The target is N-acetylglutamate synthase from Algoriphagus, possibly just one domain of it: MKTNYNQRKFKIVQTSGAGELDSDQIFVYMQKGEILTCTYSGVGVLQGNILGKVDPSTGSLIFTYHQLNDQGELSSGICQSTPEFLDSGKIRLHEKWEWLSGKKGIGESILEEI

The starting antibody Fv, with its heavy (H:) and light (L:) chains each numbered sequentially: VH: QVQLQESGPGLVKPSETLSLTCTVSGFFLPGDTIHWVRQAPGKGLEWLGVILYSETTKYNTPFTSRLTISVDTSKNQFSLKLSSVTAADTAVYYCARGPFHYIDHWGQGTLVTVSS VL: EIVLTQSPDFQSVTPKEKVTITCRASQSVTDLLHWYQQKPDQSPKLLIKHAKYLESGIPSRFSGSGSGTDFTLTINSLEAEDAATYYCQQDFGWPSTFGQGTKLEIK

Backbone model:
């Protein structure tokens, strides 16, 4: 399956664990080849960046992220995100993530395409 | 090639602590996970827990008070300790590796018998 | 905890037959359902990941389907070497769980 995330928009619809973002943040994914990028911000997060790769066979994502919060703290993590292809043609992403620096803990999130 | 090898004593007395080591060849990188799974004789597979690159652990609910999974990342050596064992803990114990969402490599397993 | 129930528990099969094994989850696991083969006295081996994607090196006679709660593993033309116990596993949430297993034997 040849999933393309370029210019597709997602929002968090469910999250658990020690995350910093809320459900109002919109993530606009960019993809060139197998490279996935996204720049984001939200309440409490001044700026974050995603850099990752897309598995061409499954459409699964693995990415690192790093962000600066409004307390001046830097943190980074890694996320594995698995697409669920909905009947509407939209994608739901099932994410498991872990902090690698700056914060501790793991979490799970569900993102849905807008 | 990724290889995993379990080691430890094959016999443990009731009420004591079962202690196993898993040595993993290759790099343990962000996004890698190590699982422990057991199989009682003639029974199915039972997931015990996982340790992530950050050393964060998750345990199956019945084991949260008895199970400790840890790592020495300098040796790619993972440990499982299960306290207060009974005969019900007799099983083949596997360590296994994969990304967050599935297991793609299994060790050969080691039988641990809990007996007086 | 998400319970996975496989059917059948046991099946005696003839080579070249089409064999179907099912796995039903107690709640949706999306496509985060995987299939493993375990031959006697061996470790499990990954066959299919994400419900339908065949692992590298696995024969094409194996296929998987399903999403949500109902999943199927199919062996389109059984070989004698396929006699084994088959397990489904969900990794949608923690804790991860396995089905109880389906044992296939050759007649």
């Amino acid at each position: 399956m040849k999933t393309n995330y370029n210019q597709r928009k997602f929002k968090i619809v469910q999250t658990s664990g020690a995350g910093e973002l809320d459900s109002d943040q919109i993530f606009v994914y960019m993809q060139k080849g197998e490279i996935l990028t996204c720049t984001y911000s939200g309440v409490g997060v001044l700026q974050g960046n995603i850099l990752g790769k897309v598995d061409p066979s499954t459409g699964s994502l693995i990415f690192t992220y790093h962000q600066l919060n409004d307390q001046g703290e830097l943190s980074s993590g890694i996320c594995q995100s698995t697409p669920e292809f909905l009947d509407s043609g939209k994608i739901r992403l099932h994410e498991k993530w872990e902090w690698l620096s700056g914060k501790k803990g793991i979490g799970e999130s569900i993102l849905e395409e807008i | 090639q990724v290889q995993l090898q379990e080691s430890g004593p094959g016999l443990v007395k009731p009420s004591e602590t079962l202690s196993l080591t898993c040595t993993v060849s290759g790099f343990f990188l962000p996004g890698d996970t190590i699982h422990w799974v057991r199989q009682a004789p003639g029974k199915g597979l039972e997931w015990l827990g996982v340790i992530l690159y950050s050393e964060t652990t998750k345990y199956n609910t019945p084991f949260t008070s008895r199970l400790t999974i840890s790592v020495d990342t300098s040796k790619n050596q993972f440990s499982l300790k299960l306290s207060s064992v009974t005969a019900a803990d007799t099983a083949v114990y596997y360590c296994a590796r994969g990304p967050f969402h599935y297991i793609d490599h299994w060790g050969q397993g080691t039988l641990v018998t809990v007996s007086s | 905890e998400i319970v996975l129930t496989q059917s059948p528990d046991f099946q005696s099969v003839t080579p070249k037959e089409k064999v179907t094994i099912t796995c039903r989850a107690s709640q949706s696991v999306t496509d985060l359902l995987h299939w493993y083969q375990q031959k006697p006295d061996q470790s499990p081996k990954l066959l299919i990941k994400h419900a339908k994607y065949l692992e590298s090196g696995i024969p094409s006679r194996f296929s998987g389907s399903g999403s949500g709660t109902d999943f199927t593993l199919t062996i389109n033309s059984l070989e004698a070497e396929d006699a084994a116990t088959y397990y489904c596993q969900q990794d949608f949430g923690w804790p991860s769980t396995f089905g109880q297993g389906t044992k296939l034997e050759i007649k």

All structures and changes in binding described here come from computation, not from measurement.

## Trial 1: H:Tyr53→Glu

Can an acid replace the aromatic H:Tyr53 in CDR-H2, whose contacts are unknown because the starting design has no reliable pose on the target? The mutation underperforms in silico against the parent sequence, meaning the best design so far. Its pose is uncertain too, so either the lost ring or the added charge could be responsible.

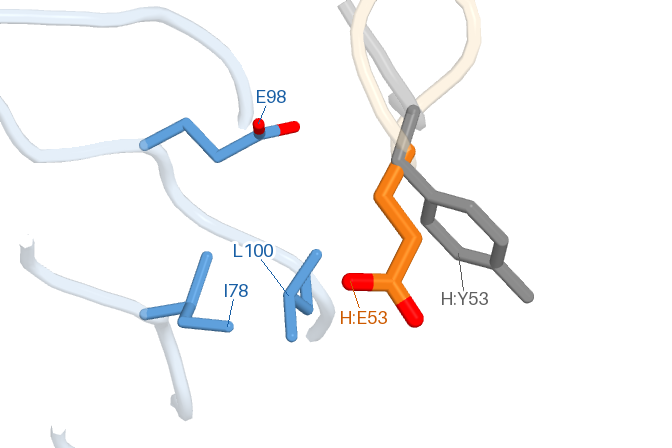
H:Tyr53→Glu, with the old side chain in gray, the new one in orange, and target residues Ile78, Glu98 and Leu100 in blue. Dashes in these pictures mark polar contacts in a single prediction; the description keeps to bonds found in a majority of the models.

## Trial 2: H:Gly31→Leu

What happens when H:Gly31 in CDR-H1 gains a bulky, hydrophobic side chain? The predicted effect is negative. There is no trustworthy pose to inspect, but glycine permits backbone shapes that leucine resists, and this loop may need one.

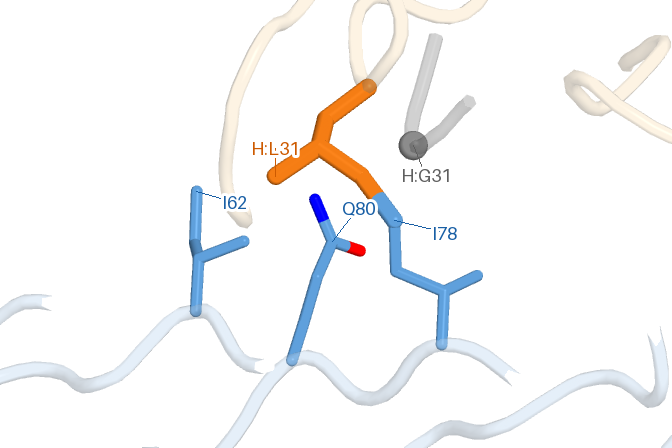
H:Gly31→Leu, with target residues Ile62, Ile78 and Gln80.

## Trial 3: H:Leu52→Lys

Does a flexible, positively charged lysine suit CDR-H2 in place of H:Leu52? The variant scores below the parent sequence. Neither design settles convincingly on the target, so a dislike of charge here is only a guess.

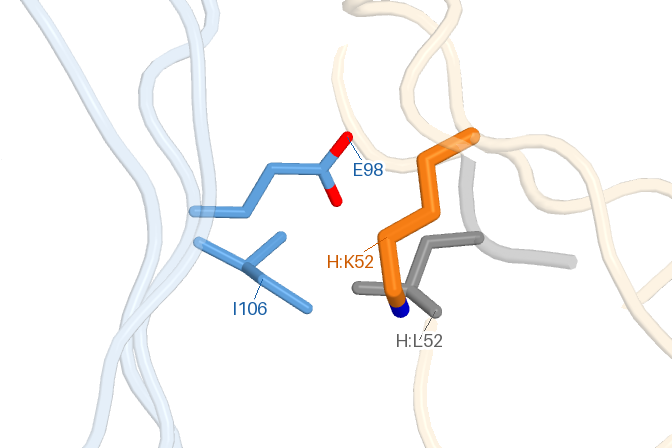
H:Leu52→Lys, with target residues Glu98 and Ile106.

## Trial 4: H:Leu52→Ile

How about isoleucine, which keeps the size and hydrophobicity of H:Leu52 but branches closer to the backbone? It also underperforms in silico. Its contacts cannot be assigned, though the result suggests that shape matters here as well as chemistry.

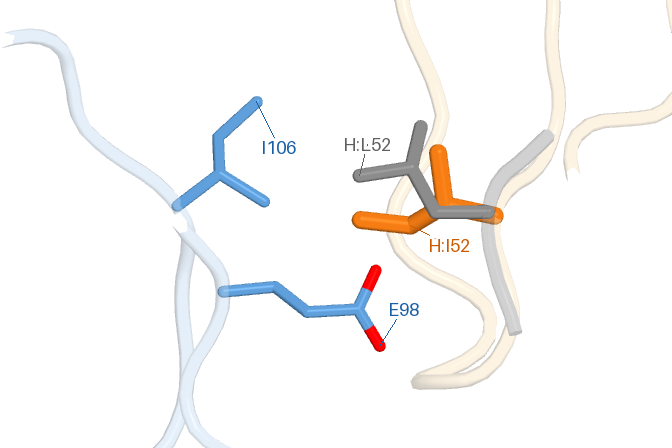
H:Leu52→Ile, with target residues Glu98 and Ile106.

## Trial 5: L:Tyr53→Glu

What does trading a ring for a negative charge do at L:Tyr53 in CDR-L2? The predicted effect is about neutral, and the parent sequence stays. The pose is unresolved with either residue, leaving no structural explanation.

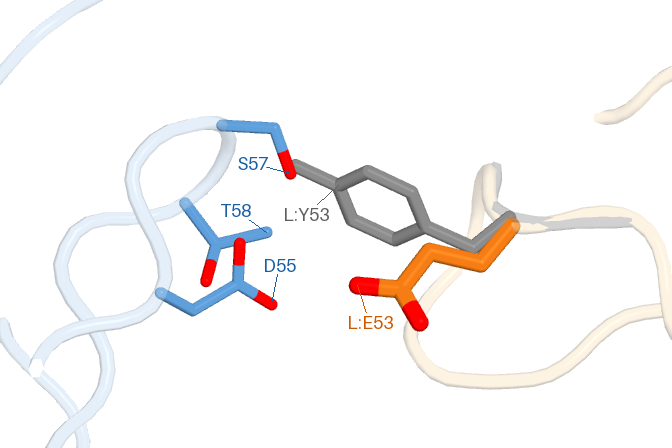
L:Tyr53→Glu, with the old binder overlaid on the new pose and target residues Asp55, Ser57 and Thr58 drawn.

## Trial 6: L:Trp94→Phe

Can a smaller aromatic stand in for L:Trp94 in CDR-L3? Phenylalanine scores below the parent sequence. It offers less surface and lacks tryptophan's hydrogen bond donor, but without a dependable pose neither loss can be tied to a contact.

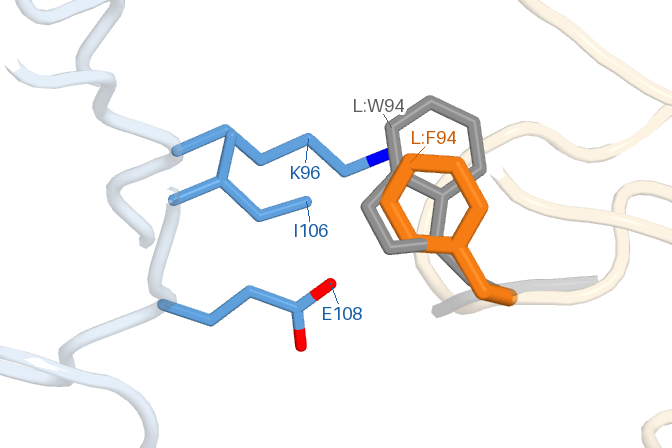
L:Trp94→Phe, with target residues Lys96, Ile106 and Glu108.

## Trial 7: H:Gly31→Thr

Does H:Gly31 accept threonine, which is smaller and more polar than leucine? The predicted effect is again negative, and the pose remains uncertain. With two quite different side chains falling short, the position probably benefits from glycine's small size or backbone freedom.

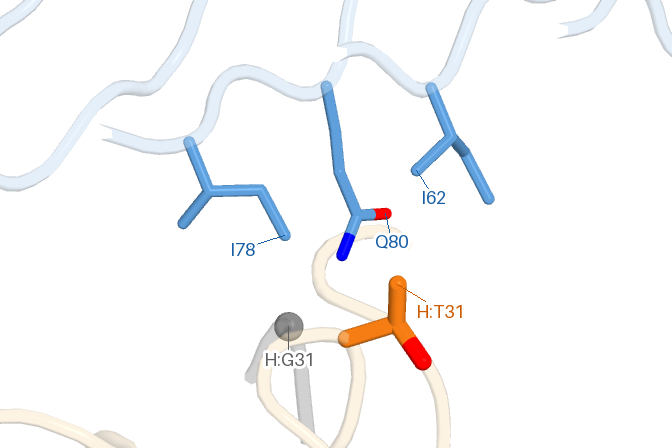
H:Gly31→Thr, with target residues Ile62, Ile78 and Gln80.

## Trial 8: H:Pro30→Gln

What if the neighboring H:Pro30 becomes a long, polar glutamine? The mutation underperforms in silico. No contacts can be trusted in either design, but the loop may prefer something compact and nonpolar here.

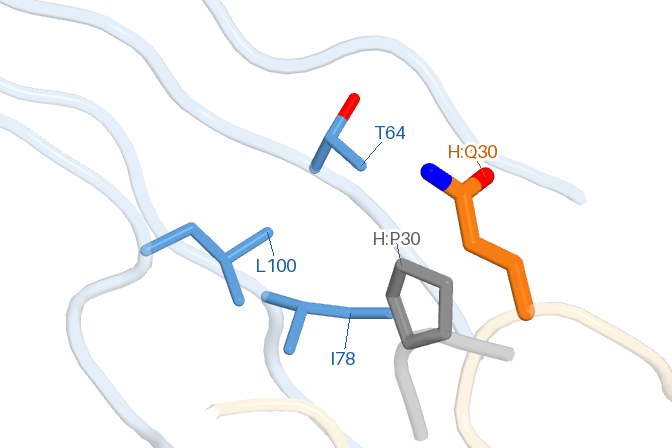
H:Pro30→Gln, with target residues Thr64, Ile78 and Leu100.

## Trial 9: L:Ser96→Trp

Is there room for tryptophan at L:Ser96, a small CDR-L3 residue with no established contacts? The variant scores far above the parent sequence and takes its place.

The model now positions the antibody with confidence, yet L:Trp96 only grazes target Lys96. So little contact does not explain so large a gain. Because this part of CDR-L3 usually lies near the heavy chain, the ring may fill space between the domains and steady the binding loops.

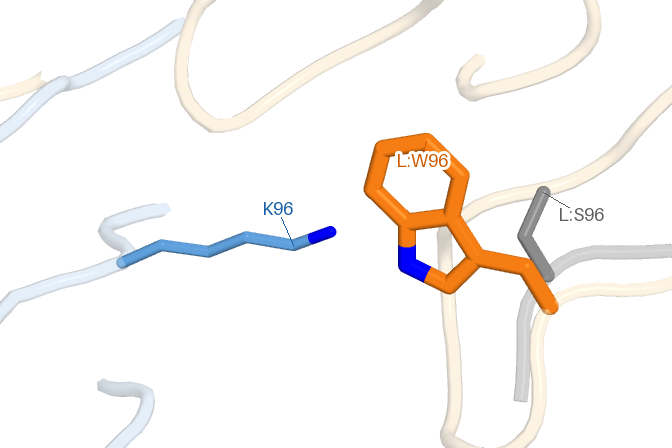
L:Ser96→Trp, with target residue Lys96.

## Trial 10: H:Leu52→Tyr

With L:Trp96 in place, H:Leu52 rests against target Glu98, so what does tyrosine do there? The predicted effect is strongly positive, and the mutation joins the parent sequence.

H:Tyr52 keeps the contact with target Glu98 and also reaches Ile106. Elsewhere, L:Trp94 comes to lie against target Glu108, while H:His101 loses a hydrogen bond to target Thr82. A broad, flat ring plausibly spans the two target side chains better than leucine, isoleucine or lysine can, although the last two were tried without L:Trp96.

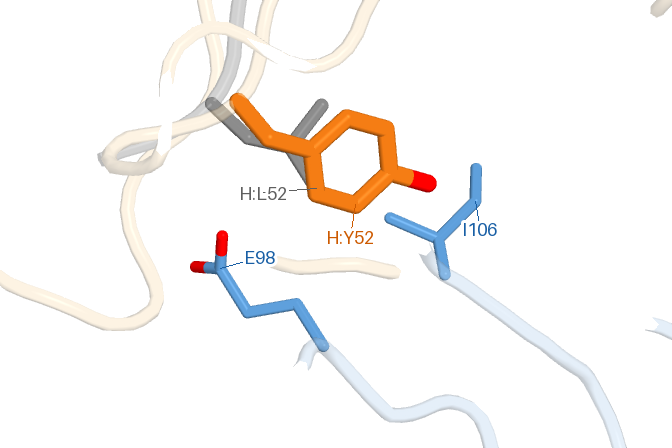
H:Leu52→Tyr, with target residues Glu98 and Ile106.

## Trial 11: H:Ser54→Tyr

Does tyrosine also suit H:Ser54 in CDR-H2, which hydrogen bonds to target Glu98 through both its backbone and its side chain? This variant scores below the parent sequence.

The ring lies against target Glu98 and Leu100 and the backbone bond survives, but the side-chain bond is gone. L:Leu32 gains contact with target Thr82, while H:Pro30 loses target Ile78. The extra packing apparently cannot replace a short hydroxyl group well placed beside the carboxylate.

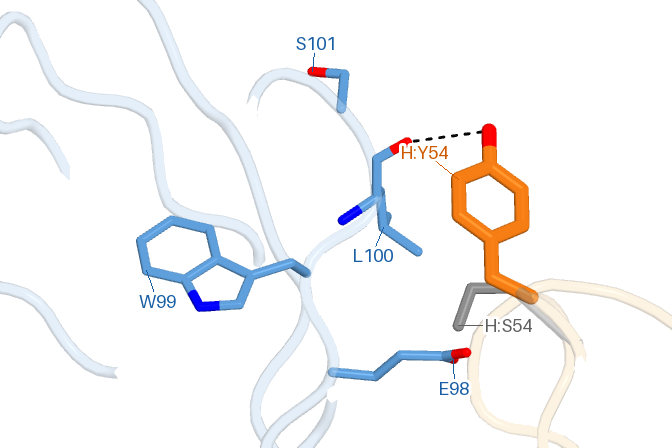
H:Ser54→Tyr, with target residues Glu98, Trp99, Leu100 and Ser101.

## Trial 12: H:Pro30→Leu

H:Pro30 sits against target Ile78 and Leu100, so how does leucine fare on this hydrophobic patch? It underperforms in silico. H:Leu30 still touches target Leu100 but loses Ile78. As with glutamine, the longer side chain may fit poorly where proline tucks in.

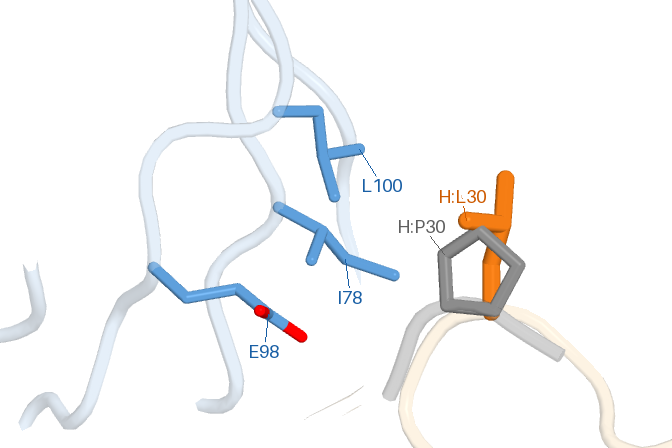
H:Pro30→Leu, with target residues Ile78, Glu98 and Leu100.

## Trial 13: H:Pro99→Tyr

What comes of putting tyrosine at H:Pro99, a CDR-H3 residue that only brushes target Gln80? The predicted effect is negative.

The new ring meets target Ile62, while H:Tyr53 picks up target Leu100 and H:Phe100 picks up target Cys79. However, H:Gly31 and H:Phe100 both lose their backbone hydrogen bonds to target Gln80, and L:Leu32 leaves target His94. Proline probably holds the loop in a shape that supports those bonds, a role its own sparse contacts would not reveal.

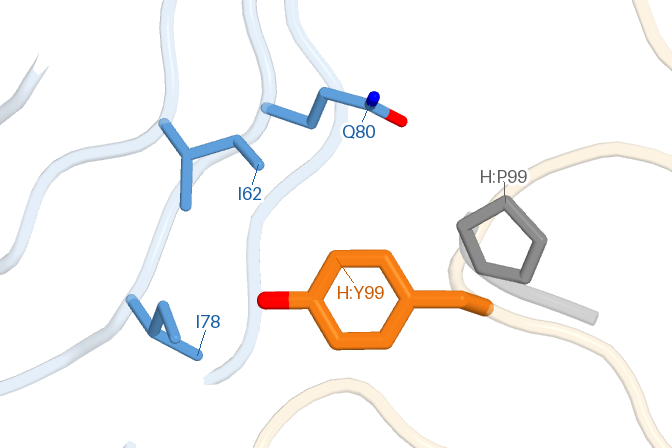
H:Pro99→Tyr, with target residues Ile62, Ile78 and Gln80.

## Trial 14: L:Asp31→Val

How does valine do at L:Asp31, a CDR-L1 residue in only glancing contact with target Pro83 and His94? It outperforms the parent sequence in silico and is carried forward.

L:Val31 packs against target Glu84. H:His101 regains its hydrogen bond to target Thr82, which L:Leu32 now touches too. Removing a negative charge near a glutamate likely relieves repulsion and lets the surrounding loops settle.

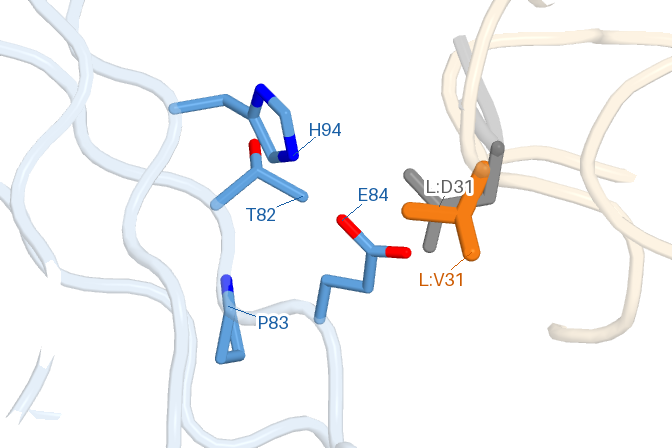
L:Asp31→Val, with target residues Thr82, Pro83, Glu84 and His94.

## Trial 15: H:Pro30→Val

Can valine take over from H:Pro30 against target Ile78 and Leu100? It scores about level with the parent sequence, which keeps its proline.

Valine preserves both contacts, and H:His101 additionally touches target Gln80 and hydrogen bonds to its backbone, with no clear benefit. Set beside glutamine and leucine, this suggests that a compact, nonpolar shape matters more than the proline ring itself.

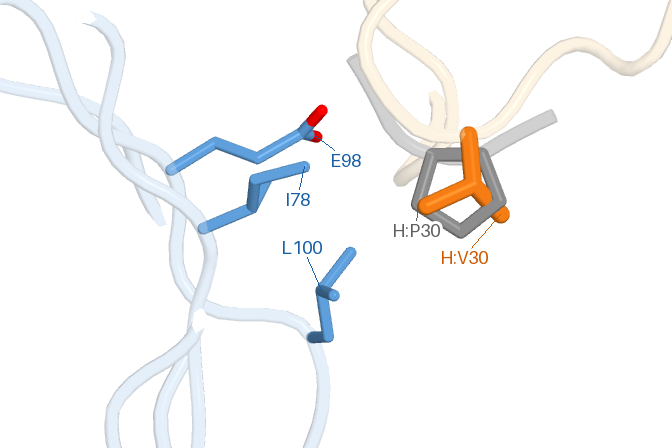
H:Pro30→Val, with target residues Ile78, Glu98 and Leu100.

## Trial 16: L:Leu32→Val

What if L:Leu32 in CDR-L1, which leans on target Thr82 and His94, becomes valine? The mutation underperforms in silico.

L:Val32 makes no consistent contact with the target. H:His101 also loses its bond to target Thr82, although H:Phe100 gains a backbone hydrogen bond to target Lys96. Valine seems too short to cross the gap that leucine fills.

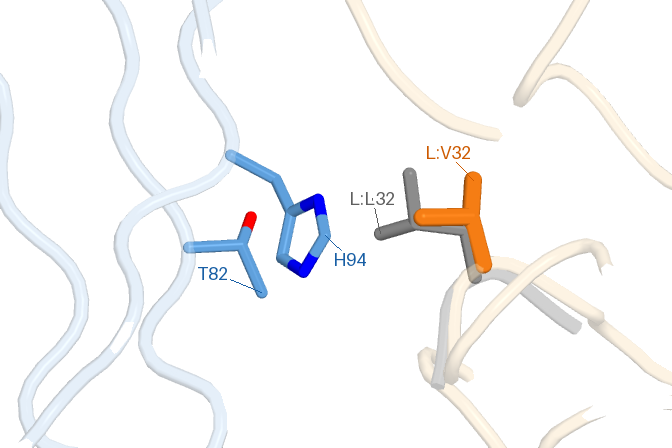
L:Leu32→Val, with target residues Thr82 and His94.

## Trial 17: H:Tyr52→Lys

H:Tyr52 covers target Glu98 and Ile106, so how does lysine fare beside that acid? The predicted effect is negative.

Lysine touches the same two residues but forms no salt bridge, while H:His101 gains a hydrogen bond to the backbone of target Gln80. These contacts alone do not explain the drop. Since lysine also fell short of leucine, the likely cost is a flexible, unpaired charge where a ring fits better.

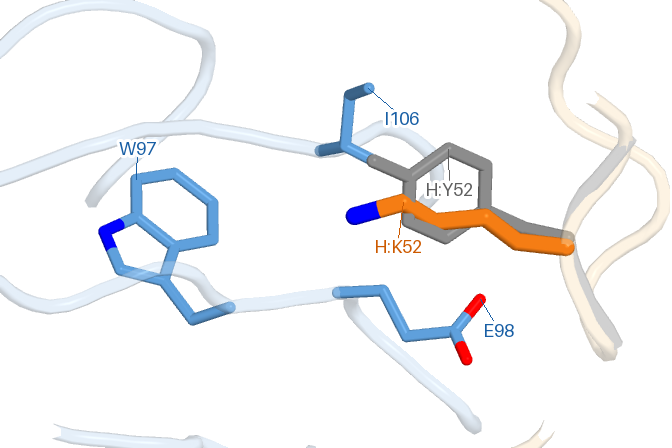
H:Tyr52→Lys, with target residues Trp97, Glu98 and Ile106.

## What this target wants from a binder

The best design overall carries L:Ser96→Trp + H:Leu52→Tyr + L:Asp31→Val and scores far above the start, with a confidently predicted interface.

Its sequence is: VH: QVQLQESGPGLVKPSETLSLTCTVSGFFLPGDTIHWVRQAPGKGLEWLGVIYYSETTKYNTPFTSRLTISVDTSKNQFSLKLSSVTAADTAVYYCARGPFHYIDHWGQGTLVTVSS VL: EIVLTQSPDFQSVTPKEKVTITCRASQSVTVLLHWYQQKPDQSPKLLIKHAKYLESGIPSRFSGSGSGTDFTLTINSLEAEDAATYYCQQDFGWPWTFGQGTKLEIK

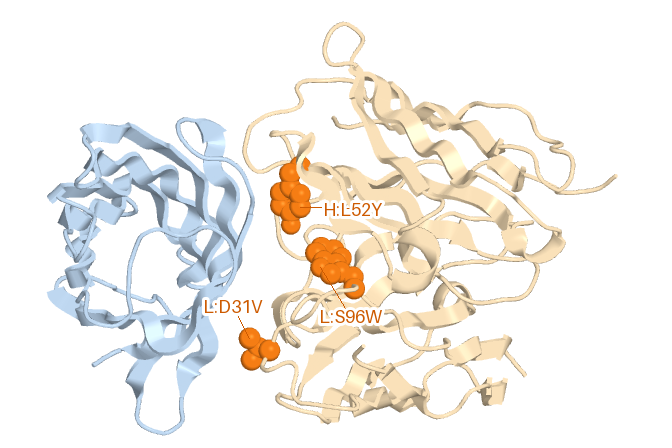
The whole final complex, with the target in pale blue, the binder in pale orange and the side chains that differ from the start as orange spheres.

The predictions favor aromatic side chains laid across the target's strands. H:Phe100 is central in the model, touching target Ile78, Gln80, Lys96, Trp97 and Glu98, though it was never mutated. H:Tyr52 spans target Glu98 and Ile106, with H:Thr56 and H:Lys58 also against Ile106. L:Trp94 both packs against target Glu108 and hydrogen bonds to it. L:Trp96 is strongly favored despite little direct contact, perhaps as support for the loops.

Around these rings, the preferred side chains are nonpolar and closely matched in size: proline or valine at H:30 for target Ile78 and Leu100, leucine at L:32 for target Thr82 and His94, and valine at L:31 beside target Glu84.

Polar contacts complete the modelled interface. H:Ser54 hydrogen bonds to target Glu98, and the backbones of H:Gly31 and H:Phe100 bond to target Gln80, probably helped by H:Pro99. H:His101 and L:His50 bond to target Thr82, and L:Asp91 forms a salt bridge with target Lys96, though no trial varied these three.

The predictions argue against lysine at H:52, an acid at H:53 or L:31, longer side chains at H:30, and smaller ones at L:32 or L:94. They also disfavor added bulk at H:Gly31, H:Ser54 and H:Pro99. At the last two, new packing comes with lost hydrogen bonds, and predicted binding is weaker.